Antibody Fv designs against a DUF4258 domain-containing protein

The binder covers a patch of the target made up of one side of a helix, the loop that follows it, and several neighbouring strands. The target is a DUF4258 domain-containing protein from the DPANN group, and the sequence used may be a single domain of it. Every structure and outcome here comes from computation, with nothing measured in the lab.

Target sequence: MEIVLSRHAKKRLLERGIKIQEVQEAIELPEYTISRGAKKEAYKKIGDKTLKVVYAEEDKYINVITLIKK

Starting design: VH: QVQLVQSGAEVKETGESLNISCKVSGNSLTSYIFSWVRQMPGNGLEWMGRIRLENSYTNYRPSFQGHVTISADKSTSTAYLQWRSLKASDTAMYYCARDVIIGLSPNLEIFIIAIWGQGTMVTVSS VL: EIVMTQSPLTLPVTPGAPASISCRSSQSLLFNGIVLLLDWYLQKPGQSPQLLIYLASNRFSGVPDRFSGSGSGTDFTLKISRVEAEDVGVYYCMQYLGGPDFGQGTRLEIK

The predicted pose of the binder on its target:
């Protein structure tokens, strides 16, 4: 399924040096997920930090709404 | 009810290719993440990699990347472990295992490796 | 790559006695302050591994309540309150944070 980043998520990806492959890995193989209505939060360990991906599953693609790396 | 059925034992020579399989049987699948685990004779368990069946997204332990190929056929609910050229050190028992989803709270889910196949013994003679 | 170290490597036990197996990880397995990603498996002689305990302390379905797990951060313990003959086998801890790593195993034997 194709991953599409929002303008906000794309900005965060560039600002924090997040690789698109890391976003995909978090969505596909998360440590855990939290569901919040139509949205999901995927949590993945990346190095010494946690990547949180907030996304919504659409008909034919995944809409990445925001990214947080701490 | 849900079982993982692996292909039968293999006796091969070095340099030969091999493809072993792991098929899901049963009527309920909430997760399609499969792992392959190696157990060399007299040794412990060693995770090799995993695949999400739905889209073939794979993740390898670095020491196995390039040595084996993990693939899947979602139409038959089957995962595969493949070698292009076997080595004597590939002699081992190979297990497939499948994640299940556990809800820790109404909104929070995790994956755990819970369902194991019967194993496939691979013997590679020089 | 998280190194998982078990002790003891071999554990002879009198039937009916308690047993305790230790597992230590080279990094904390408490992910994001929420989930403790340590699981325990038993491989009985001639069998596939079976899940006993997930997330350090939760018994998997069908596992007898004589098995219990505990721990925090990097130090984990599996306890069997009264060992039975069917408990013989090799016990593995496994971290599920990042790519999985198993401990080297603890062989439980009846003496």
């Amino acid at each position: 399924m194709e991953i599409v980043l929002s303008r906000h998520a794309k900005k965060r990806l560039l600002e924090r040096g997040i690789k698109i492959q890391e976003v995909q890995e978090a969505i596909e193989l998360p440590e855990y997920t939290i569901s919040r209505g139509a949205k999901k939060e995927a949590y993945k360990k990346i190095g010494d930090k946690t990547l949180k991906v907030v996304y919504a599953e659409e008909d034919k693609y995944i809409n990445v709404i925001t990214l947080i790396k701490k | 009810q849900v079982q993982l059925v692996q292909s039968g034992a293999e006796v091969k020579e070095t340099g030969e290719s091999l493809n072993i399989s792991c098929k899901v049987s049963g009527n309920s699948l909430t997760s399609y993440i499969f792992s392959w685990v190696r157990q060399m004779p007299g040794n412990g368990l060693e995770w090799m990699g995993r695949i999400r069946l739905e889209n073939s997204y794979t993740n390898y332990r670095p020491s196995f990347q390039g040595h084996v190929t993990i693939s899947a056929d979602k139409s038959t609910s089957t995962a595969y472990l493949q070698w292009r050229s076997l080595k004597a050190s590939d002699t081992a028992m190979y297990y497939c295992a499948r994640d299940v989803i556990i809800g820790l709270s109404p909104n929070l889910e995790i994956f755990i490796i819970a369902i194991w196949g019967q194993g496939t013994m691979v013997t590679v003679s020089s | 790559e998280i190194v998982m170290t078990q002790s003891p490597l071999t554990l002879p036990v009198t039937p009916g006695a308690p047993a305790s197996i230790s597992c230590r990880s080279s990094q904390s397995l408490l992910f994001n302050g929420i989930v403790l990603l340590l699981d325990w498996y038993l491989q009985k002689p001639g069998q596939s591994p079976q899940l006993l305990i997930y997330l350090a302390s939760n018994r998997f379905s069908g596992v007898p309540d004589r098995f219990s797990g505990s721990g925090s951060g990097t130090d984990f313990t599996l306890k069997i309150s009264r060992v039975e003959a069917e408990d013989v086998g090799v016990y593995y801890c496994m971290q599920y944070l990042g790519g999985p790593d198993f401990g080297q195993g603890t062989r439980l034997e009846i003496k």

Binder residues are marked HC (heavy chain) or LC (light chain) and are numbered sequentially along each chain. Unmarked residues belong to the target.

Trial 1 combines HC L108P and HC E109D in CDR-H3 with LC F31Y and LC N32T in CDR-L1. HC L108 rests on Y32 and I34, and HC E109 pairs backbones with T33. LC F31 lies against E31, Y32, Y43, K44, K45 and T50, while LC N32 hydrogen bonds to Y32. The variant scores far below the start and has no reliable pose. Proline may disturb the backbone pairing, but the four edits cannot be separated.

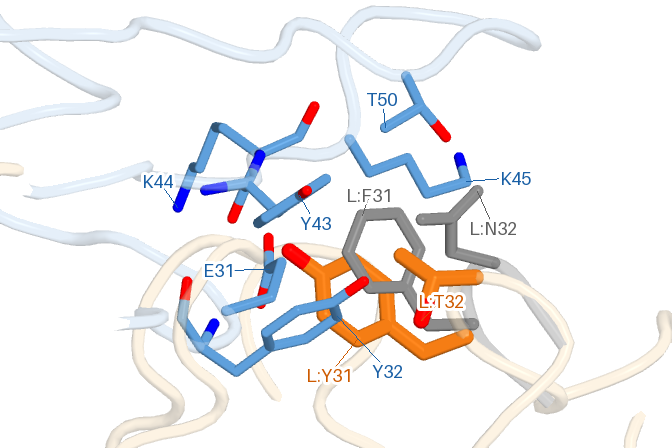
LC F31Y and LC N32T near E31, Y32 and Y43, overlaid on the earlier pose, with old side chains gray, new ones orange and target residues blue. Only one of the repeated predictions is pictured each time, with dashes for its possible hydrogen bonds; only those that persist from model to model count as bonds in the text.

Trial 2 makes HC R52L, HC E109I, HC F111R and LC G98L. HC R52, in CDR-H2, forms a salt bridge and a hydrogen bond with E28. HC E109 pairs with T33, HC F111 sits on P30, and LC G98, in CDR-L3, grazes E31. The modelled interaction gets much weaker. The new residues all touch the target, but the pose shifts, and HC Y57 and HC N59 lose contacts around the helix. Giving up the E28 salt bridge is one plausible cause.

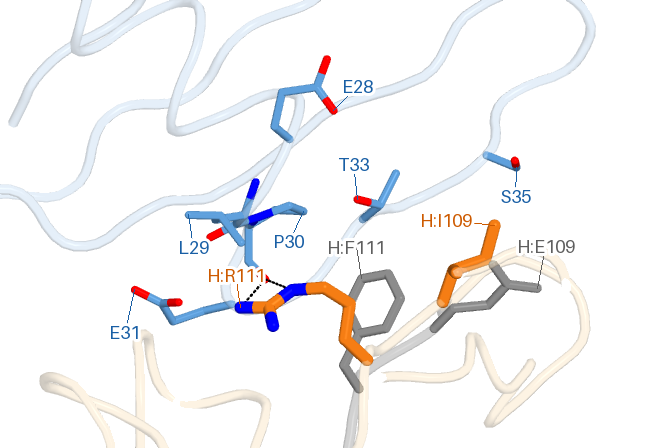
HC F111R and HC E109I beside L29, P30 and T33.

Trial 3 tests LC F31Y alone, adding a hydroxyl to the ring that touches Y32, Y43 and their neighbours. It scores far below the start, with no dependable pose. The site probably has little room or no partner for a hydroxyl, and this edit could by itself account for trial 1.

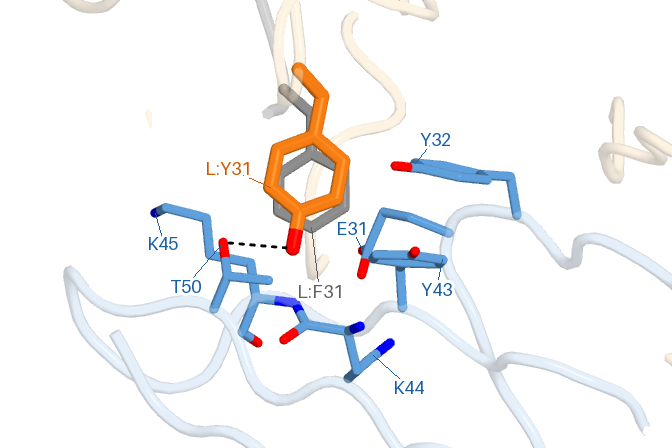
LC F31Y among E31, Y32, Y43, K44, K45 and T50.

Trial 4 is LC L97D, replacing a CDR-L3 leucine that leans on E31 and K45. Predicted binding weakens sharply. The aspartate forms a salt bridge with K45 but also sits close to E31. Repulsion between the acids and the lost nonpolar surface likely outweigh the new bridge.

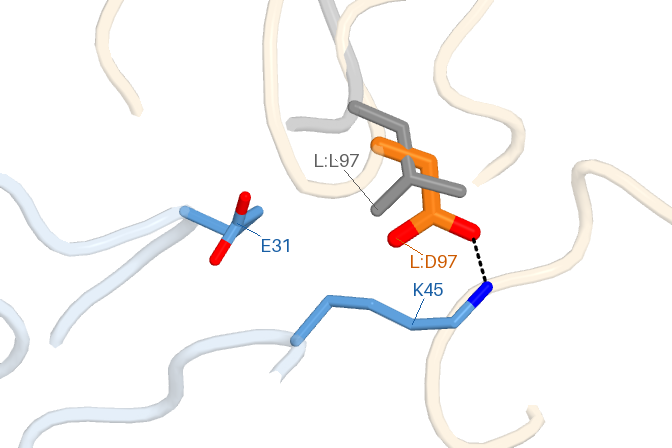
LC L97D with E31 and K45.

Trial 5 brings together HC I102K, HC E109F, HC I110V and LC N32D. HC I102 has no lasting target contact, HC E109 pairs with T33, and both HC I110 and LC N32 touch Y32. The modelled interaction gets stronger, and all four edits are carried forward in the best design so far. LC D32 keeps the hydrogen bond to Y32 and adds a salt bridge with K70. HC F109 retains the backbone pairing, HC V110 only brushes E31 and Y32, and HC K102 makes no steady contact. The bridge may explain the gain, though no edit is isolated.

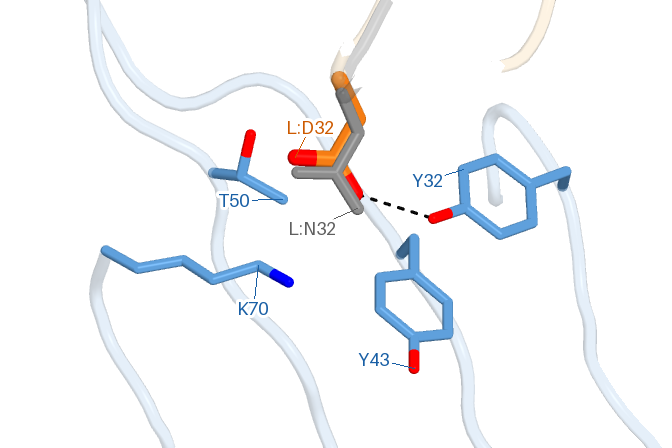
LC N32D near Y32, Y43, T50 and K70.

Trial 6 tries HC R52G, HC L108F, LC L97G and LC G98K. The old residues respectively bridge to E28, rest on Y32, lean on E31 and K45, and hydrogen bond to E31 through the backbone. This set scores far below the best design so far, and its placement is uncertain. The glycines remove two contacting side chains, which may contribute.

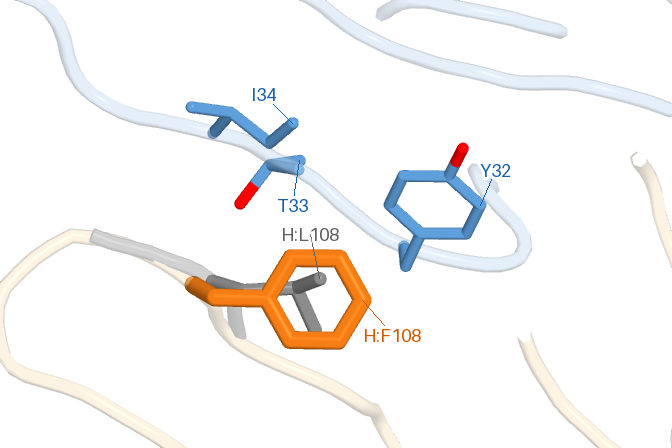
HC L108F beside Y32, T33 and I34.

Trial 7 makes HC L108D, HC F109L, LC D32F and LC G98R. At these positions the binder touches Y32, pairs with T33, bonds to Y32 and K70, and hydrogen bonds to E31. Much weaker binding is predicted, without a trustworthy pose. Swapping nonpolar and charged side chains around Y32 may be costly, and phenylalanine cannot bridge to K70.

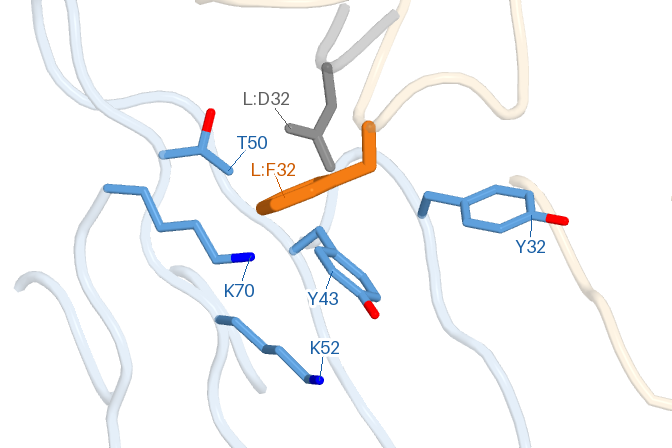
LC D32F near Y32, Y43, K52 and K70.

Trial 8, LC L37F, enlarges a CDR-L1 residue that just reaches E31. It scores below the best design so far. The ring now presses on E31, and HC N107 gains a hydrogen bond to the S35 backbone. Crowding a charged group with a nonpolar ring may cost more than these contacts return.

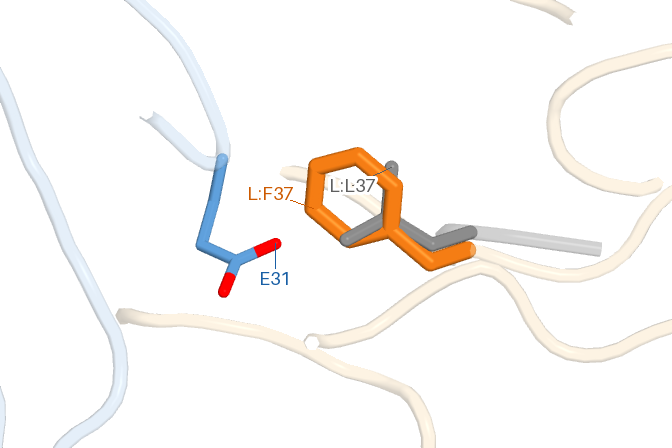
LC L37F next to E31.

Trial 9 is LC I34F, at a CDR-L1 position resting on Y32. The modelled interaction gets weaker. The ring still touches Y32, but LC G98 loses its hydrogen bond to E31, suggesting that the extra bulk unsettles the nearby fit.

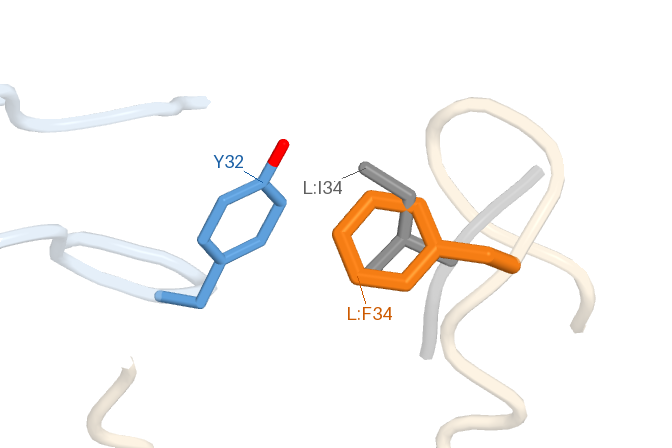
LC I34F next to Y32.

Trial 10 combines HC N55T, HC N107G, HC L108I and LC L37F. HC N55 hydrogen bonds to E28, HC N107 pairs backbones with S35, HC L108 rests on Y32, and LC L37 grazes E31. The result falls below the best design so far. HC T55 adds packing on E28, HC G107 keeps the pairing, and HC I108 touches I34 instead of Y32. LC F37 again presses on E31 and, given trial 8, may explain the drop.

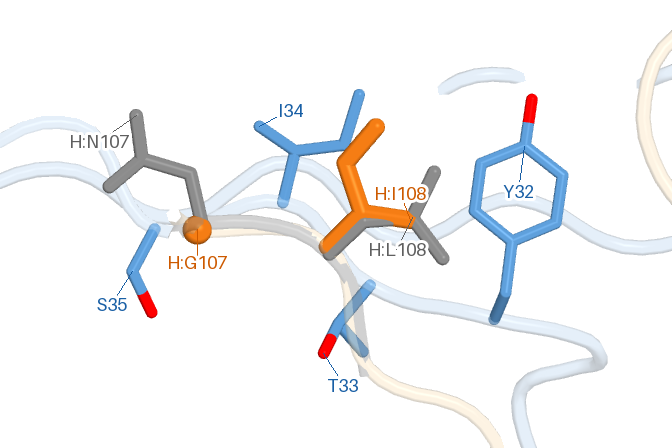
HC N107G and HC L108I along Y32, T33, I34 and S35.

Trial 11 makes HC R50P, HC N55L, HC L108V and LC Y96F. HC R50 lies on L29 near the like-charged K44, HC N55 bonds to E28, HC L108 touches Y32, and LC Y96 skims E31. The modelled interaction becomes far weaker. HC P50 and HC L55 lose steady contact, HC V108 touches I34 instead of Y32, and LC F96 makes only glancing contacts. HC Y57 and HC N59 leave L29, while LC D32 trades its K70 bridge for a hydrogen bond to T50. Uncovering L29 is probably part of the cost.

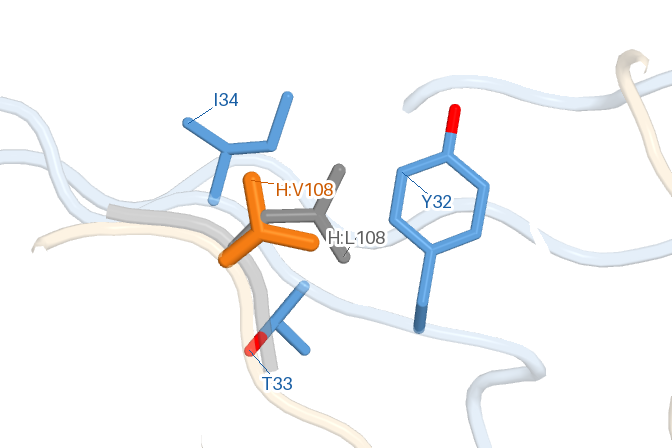
HC L108V beside Y32, T33 and I34.

Trial 12, LC F31L, replaces the ring lying across Y32, Y43 and their neighbours with a smaller nonpolar side chain. It scores far below the best design so far. Leucine keeps E31, Y32 and T50 but misses Y43, K44 and K45. Together with trial 3, this suggests a site closely matched to phenylalanine.

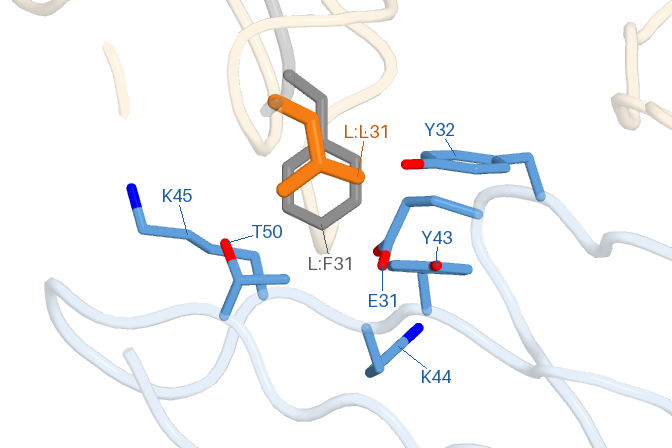
LC F31L among E31, Y32, Y43, K44, K45 and T50.

Trial 13 tests HC N55T alone, at the CDR-H2 residue hydrogen bonded to E28. The modelled interaction gets stronger, so the edit joins the best design so far. Threonine keeps the bond and also packs against E28, which likely explains the gain. Its benefit was apparently masked in trial 10.

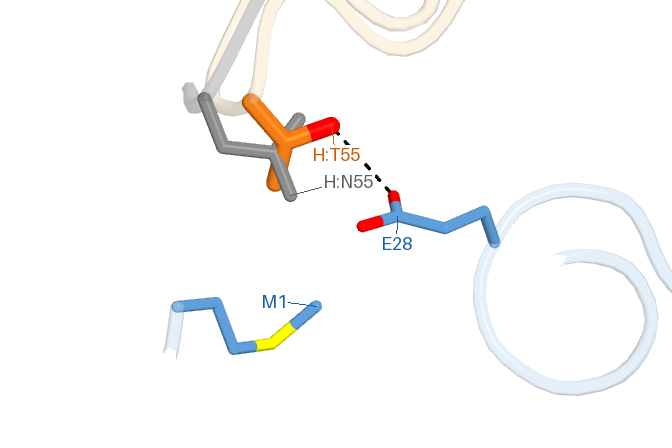
HC N55T with E28 and M1.

Trial 14 is HC F34I, at a CDR-H1 position with no steady target contact. The design scores about the same, and the edit is not kept. Isoleucine makes no steady contact either, and a new touch between HC N107 and I34 appears to matter little.

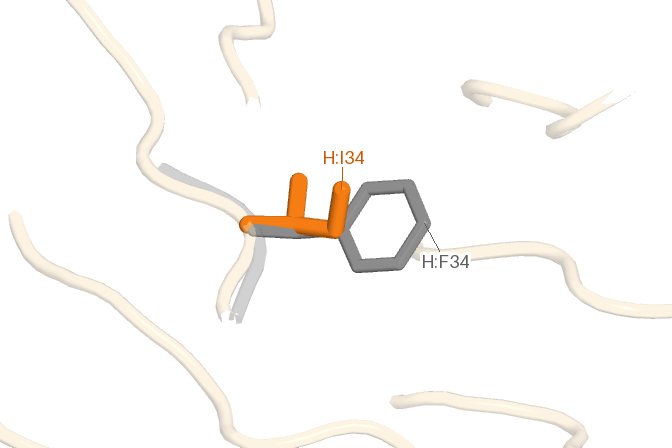
HC F34I, with no target residue close enough to draw.

Trial 15 makes HC T58S, at a CDR-H2 residue that has no lasting target contact. Predicted binding is essentially unchanged, and threonine stays. HC Y57 and HC N59 gain hydrogen bonds to E25 while HC N59 leaves L29, changes that may cancel.

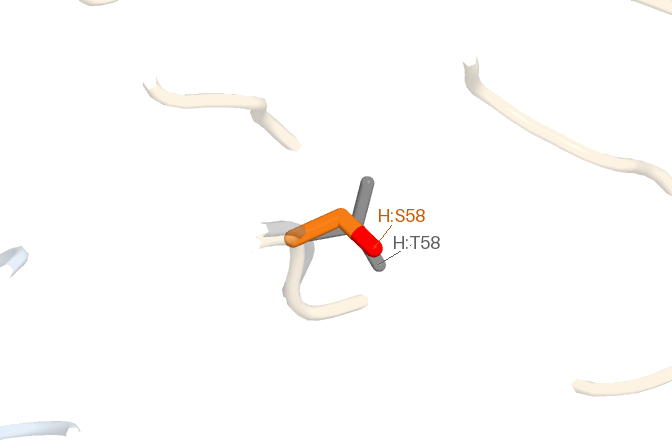
HC T58S, with no target residue within drawing range.

Trial 16 combines HC F109S, LC F31Y, LC L97W and LC G98P. HC F109 pairs with T33, LC F31 covers the patch around Y43, LC L97 leans on E31 and K45, and LC G98 bonds to E31. The variant scores far below the best design so far and yields no convincing pose. LC F31Y may be enough to explain this, leaving the other edits unresolved.

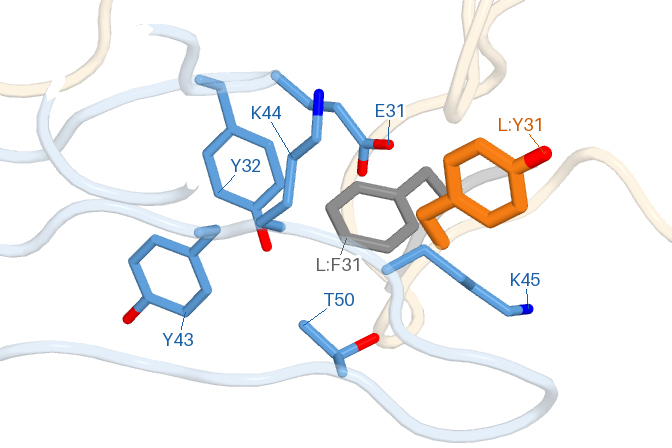
LC F31Y in the context of E31, Y32, Y43, K44, K45 and T50.

The best design overall comes from trial 13 and carries HC N55T, HC I102K, HC E109F, HC I110V and LC N32D. It scores above the start, and its interface is predicted with confidence.

Final design: VH: QVQLVQSGAEVKETGESLNISCKVSGNSLTSYIFSWVRQMPGNGLEWMGRIRLETSYTNYRPSFQGHVTISADKSTSTAYLQWRSLKASDTAMYYCARDVIKGLSPNLFVFIIAIWGQGTMVTVSS VL: EIVMTQSPLTLPVTPGAPASISCRSSQSLLFDGIVLLLDWYLQKPGQSPQLLIYLASNRFSGVPDRFSGSGSGTDFTLKISRVEAEDVGVYYCMQYLGGPDFGQGTRLEIK

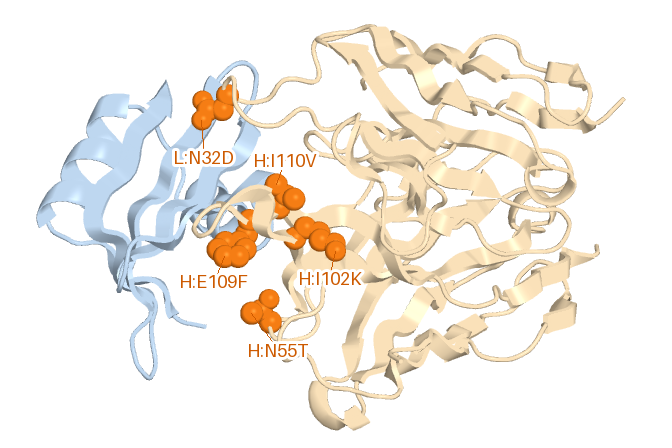
The final complex, with the target pale blue, the binder pale orange and side chains that differ from the start as orange spheres.

Against this target, the predictions most clearly favor phenylalanine at LC 31, spanning Y32, Y43 and their neighbours, over either tyrosine or leucine. They prefer leucine to an acid at LC 97, beside E31, and threonine to asparagine at HC 55, against E28. With less certainty, since these were changed only in groups, they favor aspartate at LC 32 for Y32 and K70, arginine at HC 52 for E28, and leucine at HC 108 for Y32. The best model also covers L29 with HC I33, HC R50, HC Y57 and HC N59, and pairs the backbone of HC 107 and HC 109 with S35 and T33. Bulky rings at LC 34 and LC 37 are disfavored, and an added contact does not by itself mean stronger predicted binding.